The surface in play belongs to an archaeal ArsR family transcriptional regulator. It takes in the N-terminal helix, part of a sheet and the start of a later helix, mixing charged side chains with hydrophobic ones. The binder is a nanobody, and both chains are numbered sequentially. All structures and changes in binding here are computed predictions, with no measurement to confirm them.

Target: MDKEREVASIFKALSDENRVKIVEFLREGERCVCEIVPFIGTSQSNVSQHLRVLREAGVIDYRRDGKKIMYFVVFKDVFDILDTVYATTTQMMNASE

Starting nanobody: QVQLQESGGGLVQAGGSLRLSCAVSGSIFELQYTDWYRQAPGKQRELVASLGNSGPTKYADSVKGRFTITRDNAKNTVYLQMNSLKPEDTAVYYCHAIVRRSRASIRGEAYWGQGTQVTVSS

Co-folded model of the target and the binder:
């Protein structure tokens, strides 16, 4: 697999507000689908599609825990990327106040 | 063909110490992240400690100051030193690793160990 294609896939998966919210919700550990759906607040089918996009890009994965499906982040460096953007965004917002 | 094997669990008195080990074996190019999770009966599996190749080590609030995660890169082995153990630390402890299997791919793959029991008696 071409590394640049893999990188592009990751950024495409992150180019959605709800998918960024899902990734942030998983920052502190795994969450069940039952927690993710109400957290995002869109339909279950829409959340399921977002989860599929993130998983196919290699950002998240899941395991079964009894009857529950528990999601977690595999590409943990995503948080460093997001935190860098947040730090820049916060600096810009503070400067414009 | 990546396998995680936990060891070092057992029965210990409250206030005691244990050191857990997790050996990662198989075809691996890079061990990107290693974590310890635990699961008490009837509870969800919770993150205890997380260690990556770079960046900060993370601990659950309930174990900060008592547990230390370390890694021996030469042996692809991660350790969890557990001090000042409490009965509420009783759980099955699971090793979790994110592994790159090939230099040609940036993609990490997650693997779970089978768990090792830790029982802290009061």
């Amino acid at each position: 697999m071409d590394k640049e294609r893999e990188v592009a896939s990751i950024f495409k998966a992150l180019s959605d507000e709800n998918r960024v919210k899902i990734v942030e919700f998983l920052r502190e550990g795994e969450r069940c689908v039952c927690e993710i759906v109400p957290f995002i607040g869109t339909s279950q089918s829409n959340v399921s599609q977002h989860l599929r996009v993130l998983r196919e890009a290699g950002v998240i994965d899941y395991r079964r825990d009894g009857k529950k499906i528990m999601y977690f982040v595999v590409f943990k460096d995503v948080f460093d990327i997001l935190d860098t953007v947040y730090a820049t965004t916060t600096q810009m917002m503070n400067a414009s106040e | 063909q990546v396998q995680l094997q936990e060891s070092g669990g057992g029965l210990v008195q409250a206030g005691g110490s244990l050191r857990l080990s997790c050996a990662v074996s198989g075809s691996i190019f890079e061990l990107q992240y290693t974590d310890w999770y635990r699961q008490a009966p009837g509870k969800q599996r919770e993150l205890v400690a997380s260690l990556g190749n770079s960046g900060p080590t993370k601990y659950a609030d309930s174990v900060k100051g008592r547990f230390t995660i370390t890694r021996d890169n030469a042996k692809n082995t991660v350790y969890l030193q557990m001090n000042s153990l409490k009965p509420e630390d009783t759980a099955v402890y699971y090793c979790h690793a994110i592994v790159r299997r090939s230099r040609a791919s940036i993609r990490g793959e997650a693997y779970w160990g089978q768990g090792t029991q830790v029982t802290v008696s009061s």

At the outset, the nanobody's D35, S50, Y33 and I98 gather around target K76, while its CDR3 reaches target F72 and the N-terminal helix. Each round makes substitutions in the working design, the best so far, and is judged against it.

Is K58I/I98V/S105N/G108P harmful or helpful?

Result: Very harmful, the prediction suggests. No reliable pose emerges, so the new contacts are unknown. Isoleucine cannot keep binder K58's salt bridge to target E28, valine shortens the side chain lying against target V74 and K76, and proline restricts CDR3. Any of these could contribute.

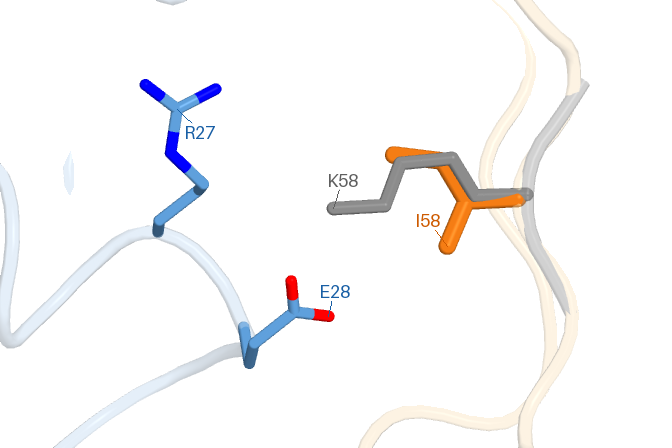
K58I near target R27 and E28, overlaid on the earlier pose, with the old side chain gray, the new one orange and target residues blue. In every panel, a dashed line is a polar contact in that particular model; the discussion ignores those that don't recur across predictions.

Is the Q32Y variant going to bind the target worse?

Result: No, it is predicted to bind better. In CDR1, glutamine makes no lasting contact, whereas tyrosine lies against target F75, K76 and D77 and hydrogen-bonds to D77 and to the backbone of K76 and D77. A ring with a polar tip seems to suit this partly hydrophobic, partly charged spot, although binder Y33 gives up its own bond to D77. Q32Y enters the working design.

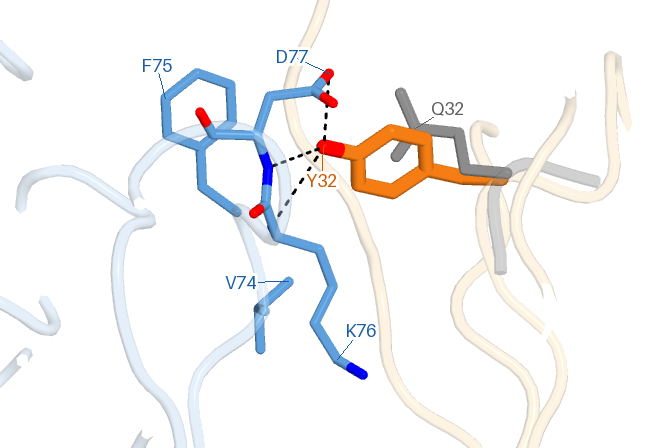
Q32Y beside target V74, F75, K76 and D77.

Is Y32K/S105D/R107W/A110V a stronger binder?

Result: No, a much weaker one by prediction, and it cannot be placed with confidence. Lysine removes the newly gained ring, and aspartate puts a negative charge where binder S105 bonds to the acidic target E6. Both are plausible costs, but neither is tested alone.

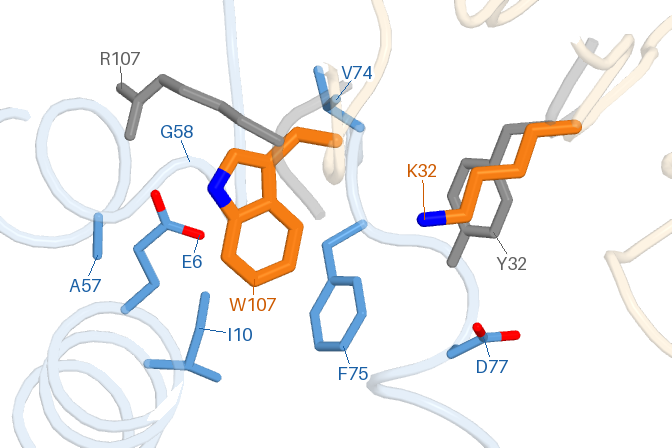
R107W and Y32K with target E6, I10, A57, G58, V74, F75 and D77.

Is Y32H/Y33F/D35F/I98L an upgrade?

Result: No, a large predicted downgrade, with no dependable pose. All four binder positions touch target K76 in the working design. Phenylalanine cannot replace D35's salt bridge, and histidine has less reach than Y32, so the variant may disturb this whole cluster.

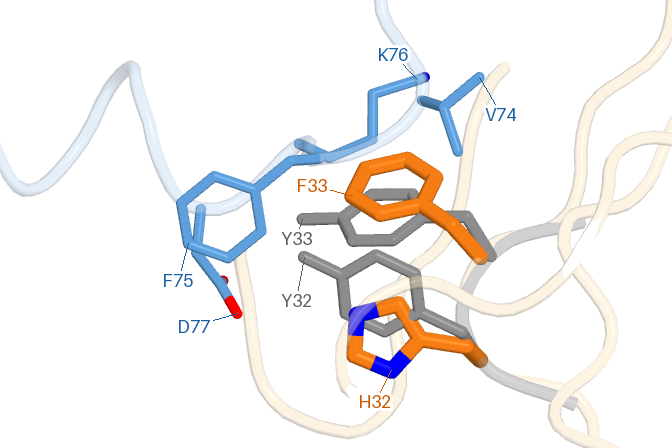
Y32H and Y33F overlaid on the earlier pose, near target V74, F75, K76 and D77.

Does H96D/S105E/R107L/G108D help or harm?

Result: It is computed to do great harm, and its position on the target is uncertain. CDR3 gains three acids and loses an arginine. The affected residues normally meet target F72, E6 and the backbone of E56, so charge repulsion and lost packing are reasonable guesses.

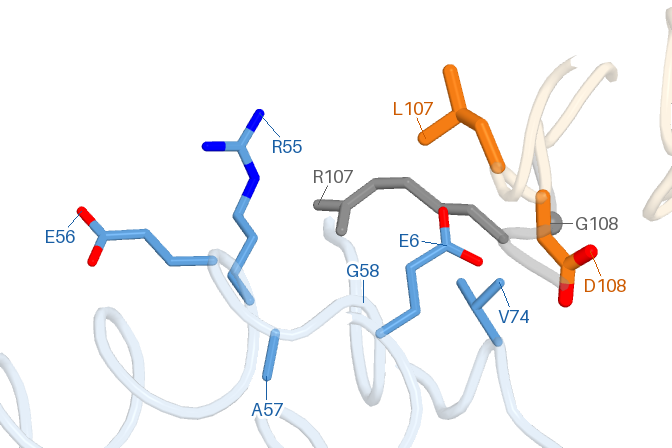
R107L and G108D overlaid on the earlier pose, with target E6, R55, E56, A57, G58 and V74.

Will D35Y/I98L/I106R/G108L bind the target worse?

Result: Yes, far worse in the model, which finds no convincing arrangement. The acid that pairs with target K76 is removed, and binder I106, which rests against K3 and E6 on the target's first helix, becomes a long, charged arginine. The individual effects cannot be separated.

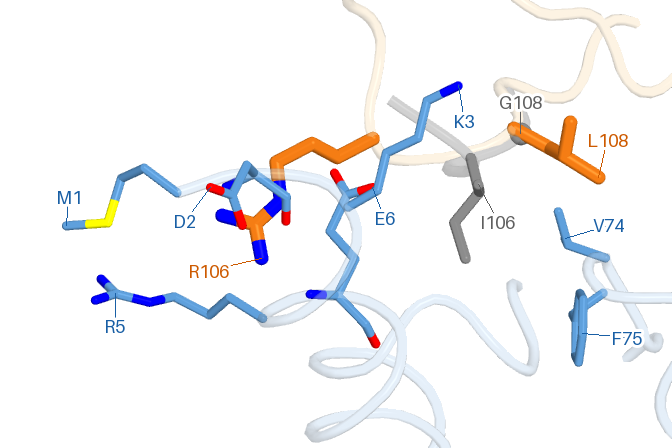
I106R and G108L overlaid on the earlier pose, with target M1, D2, K3, R5, E6, V74 and F75.

Does Y33W/S105T make a stronger binder?

Result: No, it is expected to be weaker. Threonine keeps serine's hydrogen bond to target E6, and tryptophan leans on target K76 as tyrosine does. Nearby, however, binder D35 loses its salt bridge to K76 and Y32 leaves target F75. The larger ring may be crowding its neighbours.

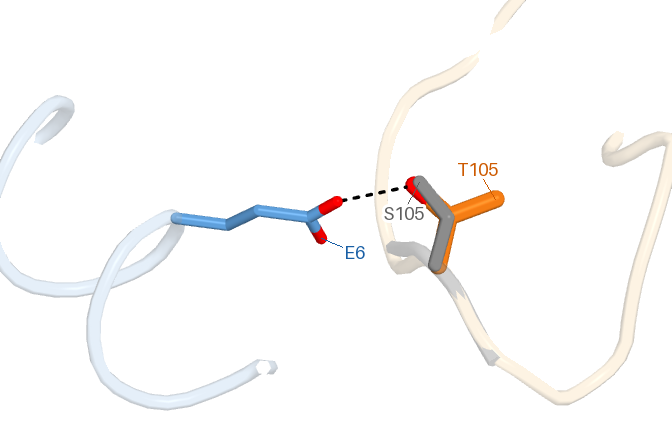
S105T beside target E6.

Would Y32W/R103E count as an upgrade?

Result: No, the prediction makes it a downgrade. Binder position 103 still bonds to target K3 through its backbone, despite the charge reversal. Tryptophan at 32 keeps only the contact with target F75, and binder Y33 takes over bonding to D77. Losing tyrosine's hydrogen bonds is a likely cost, though R103E may also contribute.

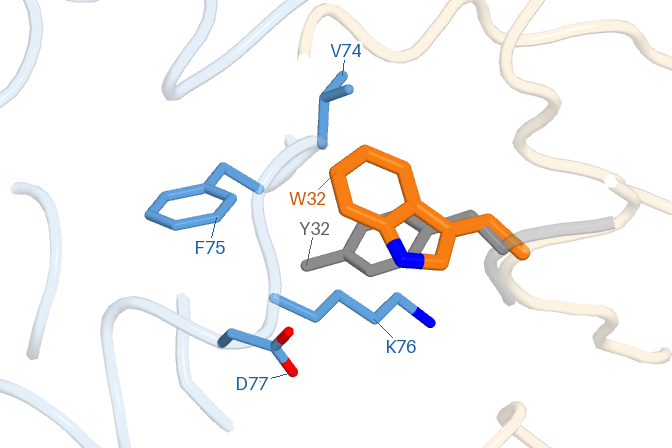
Y32W with target V74, F75, K76 and D77.

Is Y33G/K58R helpful or harmful?

Result: Helpful, according to the prediction. Glycine leaves binder position 33 only grazing target K76, and arginine preserves the salt bridge to target E28. The framework gains contacts with a target loop: binder Y37 bonds to the backbone of E30, and L47 settles on E28 and G29. Removing the ring may let the nanobody sit closer, but the two substitutions share the credit. Both are carried forward.

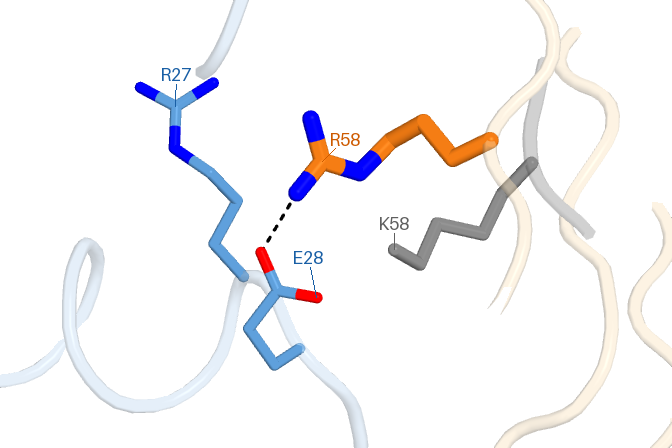
K58R near target R27 and E28.

Is S50W going to weaken binding?

Result: Yes, the predicted loss is large. In CDR2, the small serine hydrogen-bonds to target K76. Tryptophan trades that bond for packing on target F79, and binder Y32 loses its bond to the K76 backbone. The new aromatic contact apparently cannot make up for disturbing the polar partners of this lysine.

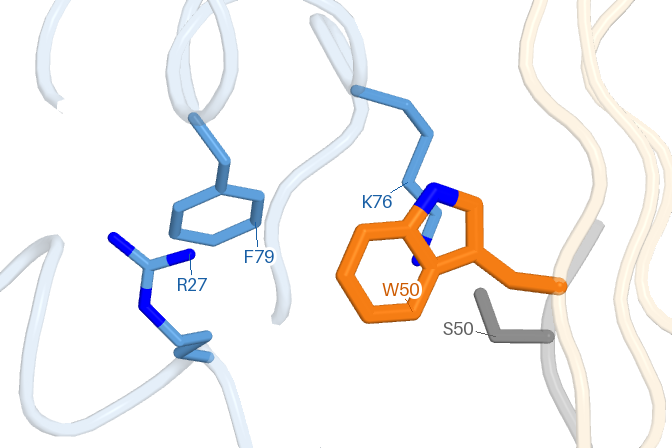
S50W with target R27, K76 and F79.

Is the R58K/A104D/S105T/A110S variant a stronger binder?

Result: Yes, it is modelled as stronger. Binder T105 keeps the bond to target E6, and S110 stays against target F72. Binder D104 only brushes target M1 and K3, and the restored K58 skims target R27 without arginine's salt bridge to E28. These contacts do not explain the gain, though they suggest that the bridge is dispensable. All four substitutions pass into the working design.

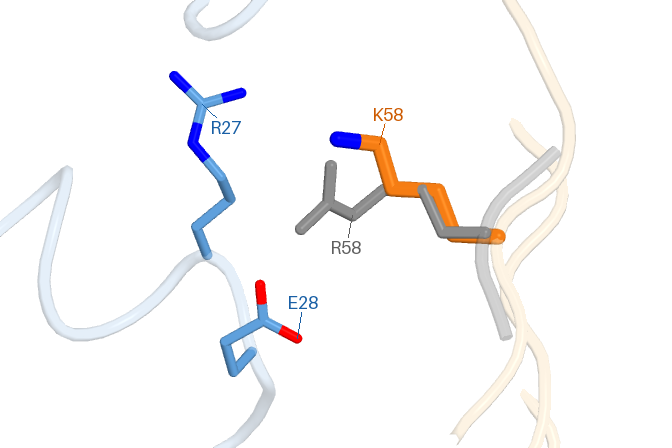
R58K near target R27 and E28.

Is G33W/E109Y an upgrade?

Result: No, a computed downgrade. Binder position 109 makes no consistent contact as either residue. Tryptophan at 33 presses on target K76, which glycine hardly reaches, but binder D35 loses its salt bridge and Y37 leaves target E30. Bulk at 33 again appears to displace useful contacts.

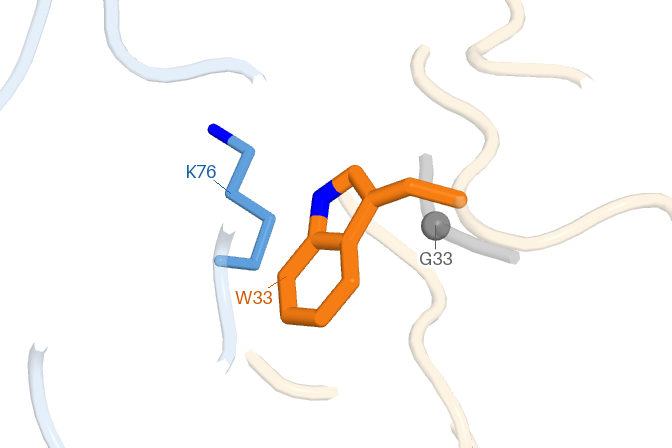
G33W beside target K76.

Is S50D/H96F/R103I/T105H harmful or helpful?

Result: Predicted to be very harmful. Locally, each substitution looks reasonable: binder D50 forms a salt bridge with target K76, F96 stays on F72, and I103 and H105 keep the bonds to K3 and E6. Yet binder Y32 stops packing on target F75 and K76, and Y37 loses its bond to E30. These indirect losses may outweigh the new salt bridge, but no single substitution can be blamed.

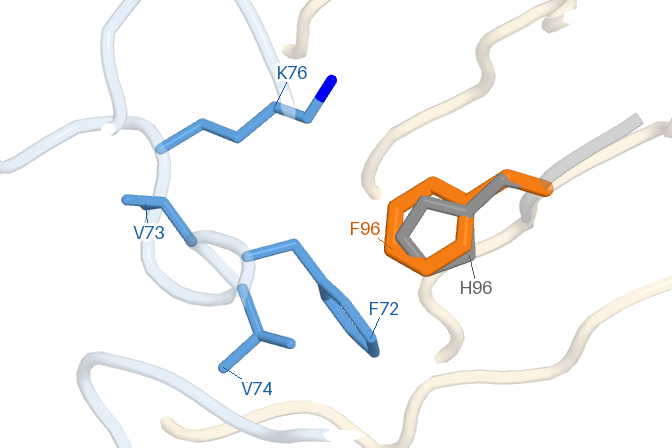
H96F with target F72, V73, V74 and K76.

Will G33W by itself bind the target worse?

Result: Yes, far worse by prediction. Tryptophan again gains packing on target K76, while the binder loses D35's salt bridge, Y32's contact with target F75 and Y37's bond to target E30. This round isolates the substitution and supports the idea that position 33 needs to leave room. The contacts do not show why the loss is milder alongside E109Y.

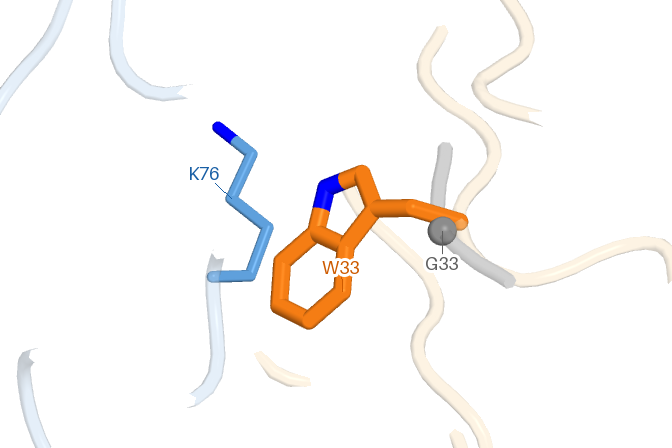
G33W next to target K76.

Does N53S give a stronger binder?

Result: No, it is expected to bind about as well. Asparagine at this CDR2 position has no stable contact. Serine hydrogen-bonds to target D77, but neighbouring binder S54 loses its bond to the same residue, so one donor seems simply to replace another. The working design keeps N53.

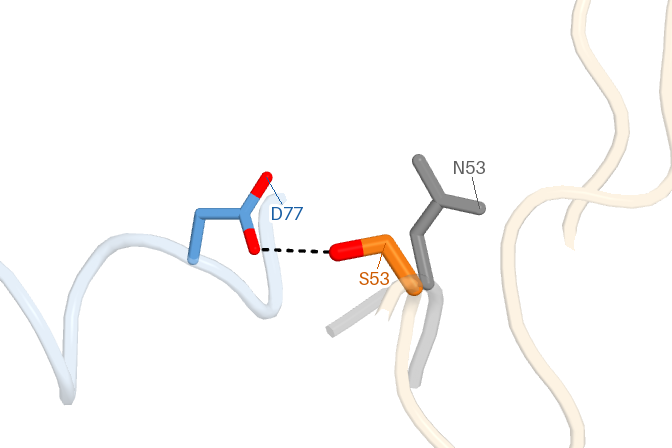
N53S beside target D77.

Is G33W/G108P an upgrade?

Result: No, a steep downgrade in the model. Proline gives CDR3 packing on target V74 and F75 that glycine lacks, and tryptophan again meets target K76. Meanwhile binder Y32 leaves F75, L47 leaves target G29, and S50 loses its bond to K76. G33W alone already brings a large predicted loss, so proline offers no rescue and its own effect remains unclear.

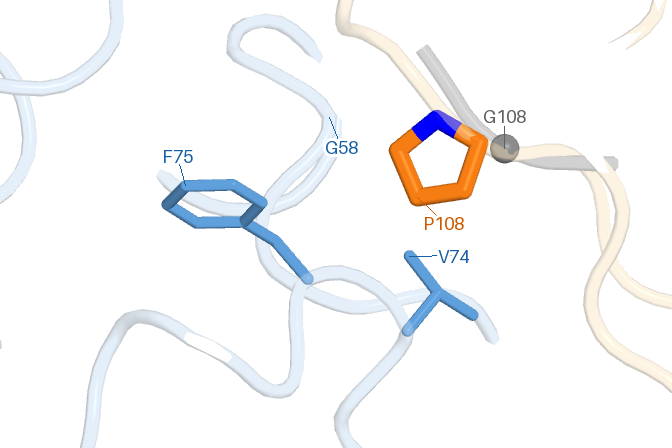
G108P with target G58, V74 and F75.

The best design overall comes from round 11 and differs from the start by Q32Y/Y33G/A104D/S105T/A110S. It is predicted to bind far better than the starting nanobody, with moderate confidence in the modelled interface.

Final nanobody: QVQLQESGGGLVQAGGSLRLSCAVSGSIFELYGTDWYRQAPGKQRELVASLGNSGPTKYADSVKGRFTITRDNAKNTVYLQMNSLKPEDTAVYYCHAIVRRSRDTIRGESYWGQGTQVTVSS

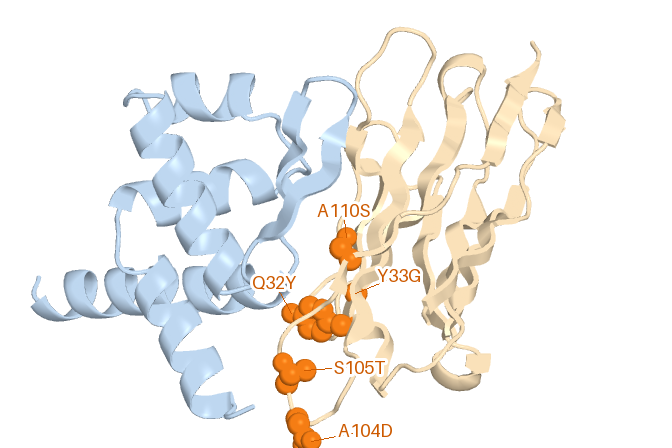
The whole final complex, with the target pale blue, the binder pale orange and side chains that differ from the start as orange spheres.

What does this target want from a binder? The predictions favor a close fit around target K76 and D77. That means tyrosine at binder position 32 for both packing and hydrogen bonds, an acid at 35, a small hydroxyl at 50 and a hydrogen-bond donor at 53 or 54. Glycine at 33 accompanies the framework contacts that binder Y37 and L47 make with the target's E28 to E30 loop.

The favored design also covers target F72 and V74 with binder H96, I98, S110 and W112, and lays the hydrophobic I106 on the N-terminal helix. Serine or threonine at 105 bonds to target E6, while position 103 holds target K3 through its backbone. Support for these CDR3 choices is less direct, since none is changed alone.

The clearest things to avoid are tryptophan at 33 or 50. Combinations that replace Y32 or D35, or load CDR3 with several acids, also fare poorly. Around target K76, the predictions favor preserving the existing network over adding a contact that disrupts it.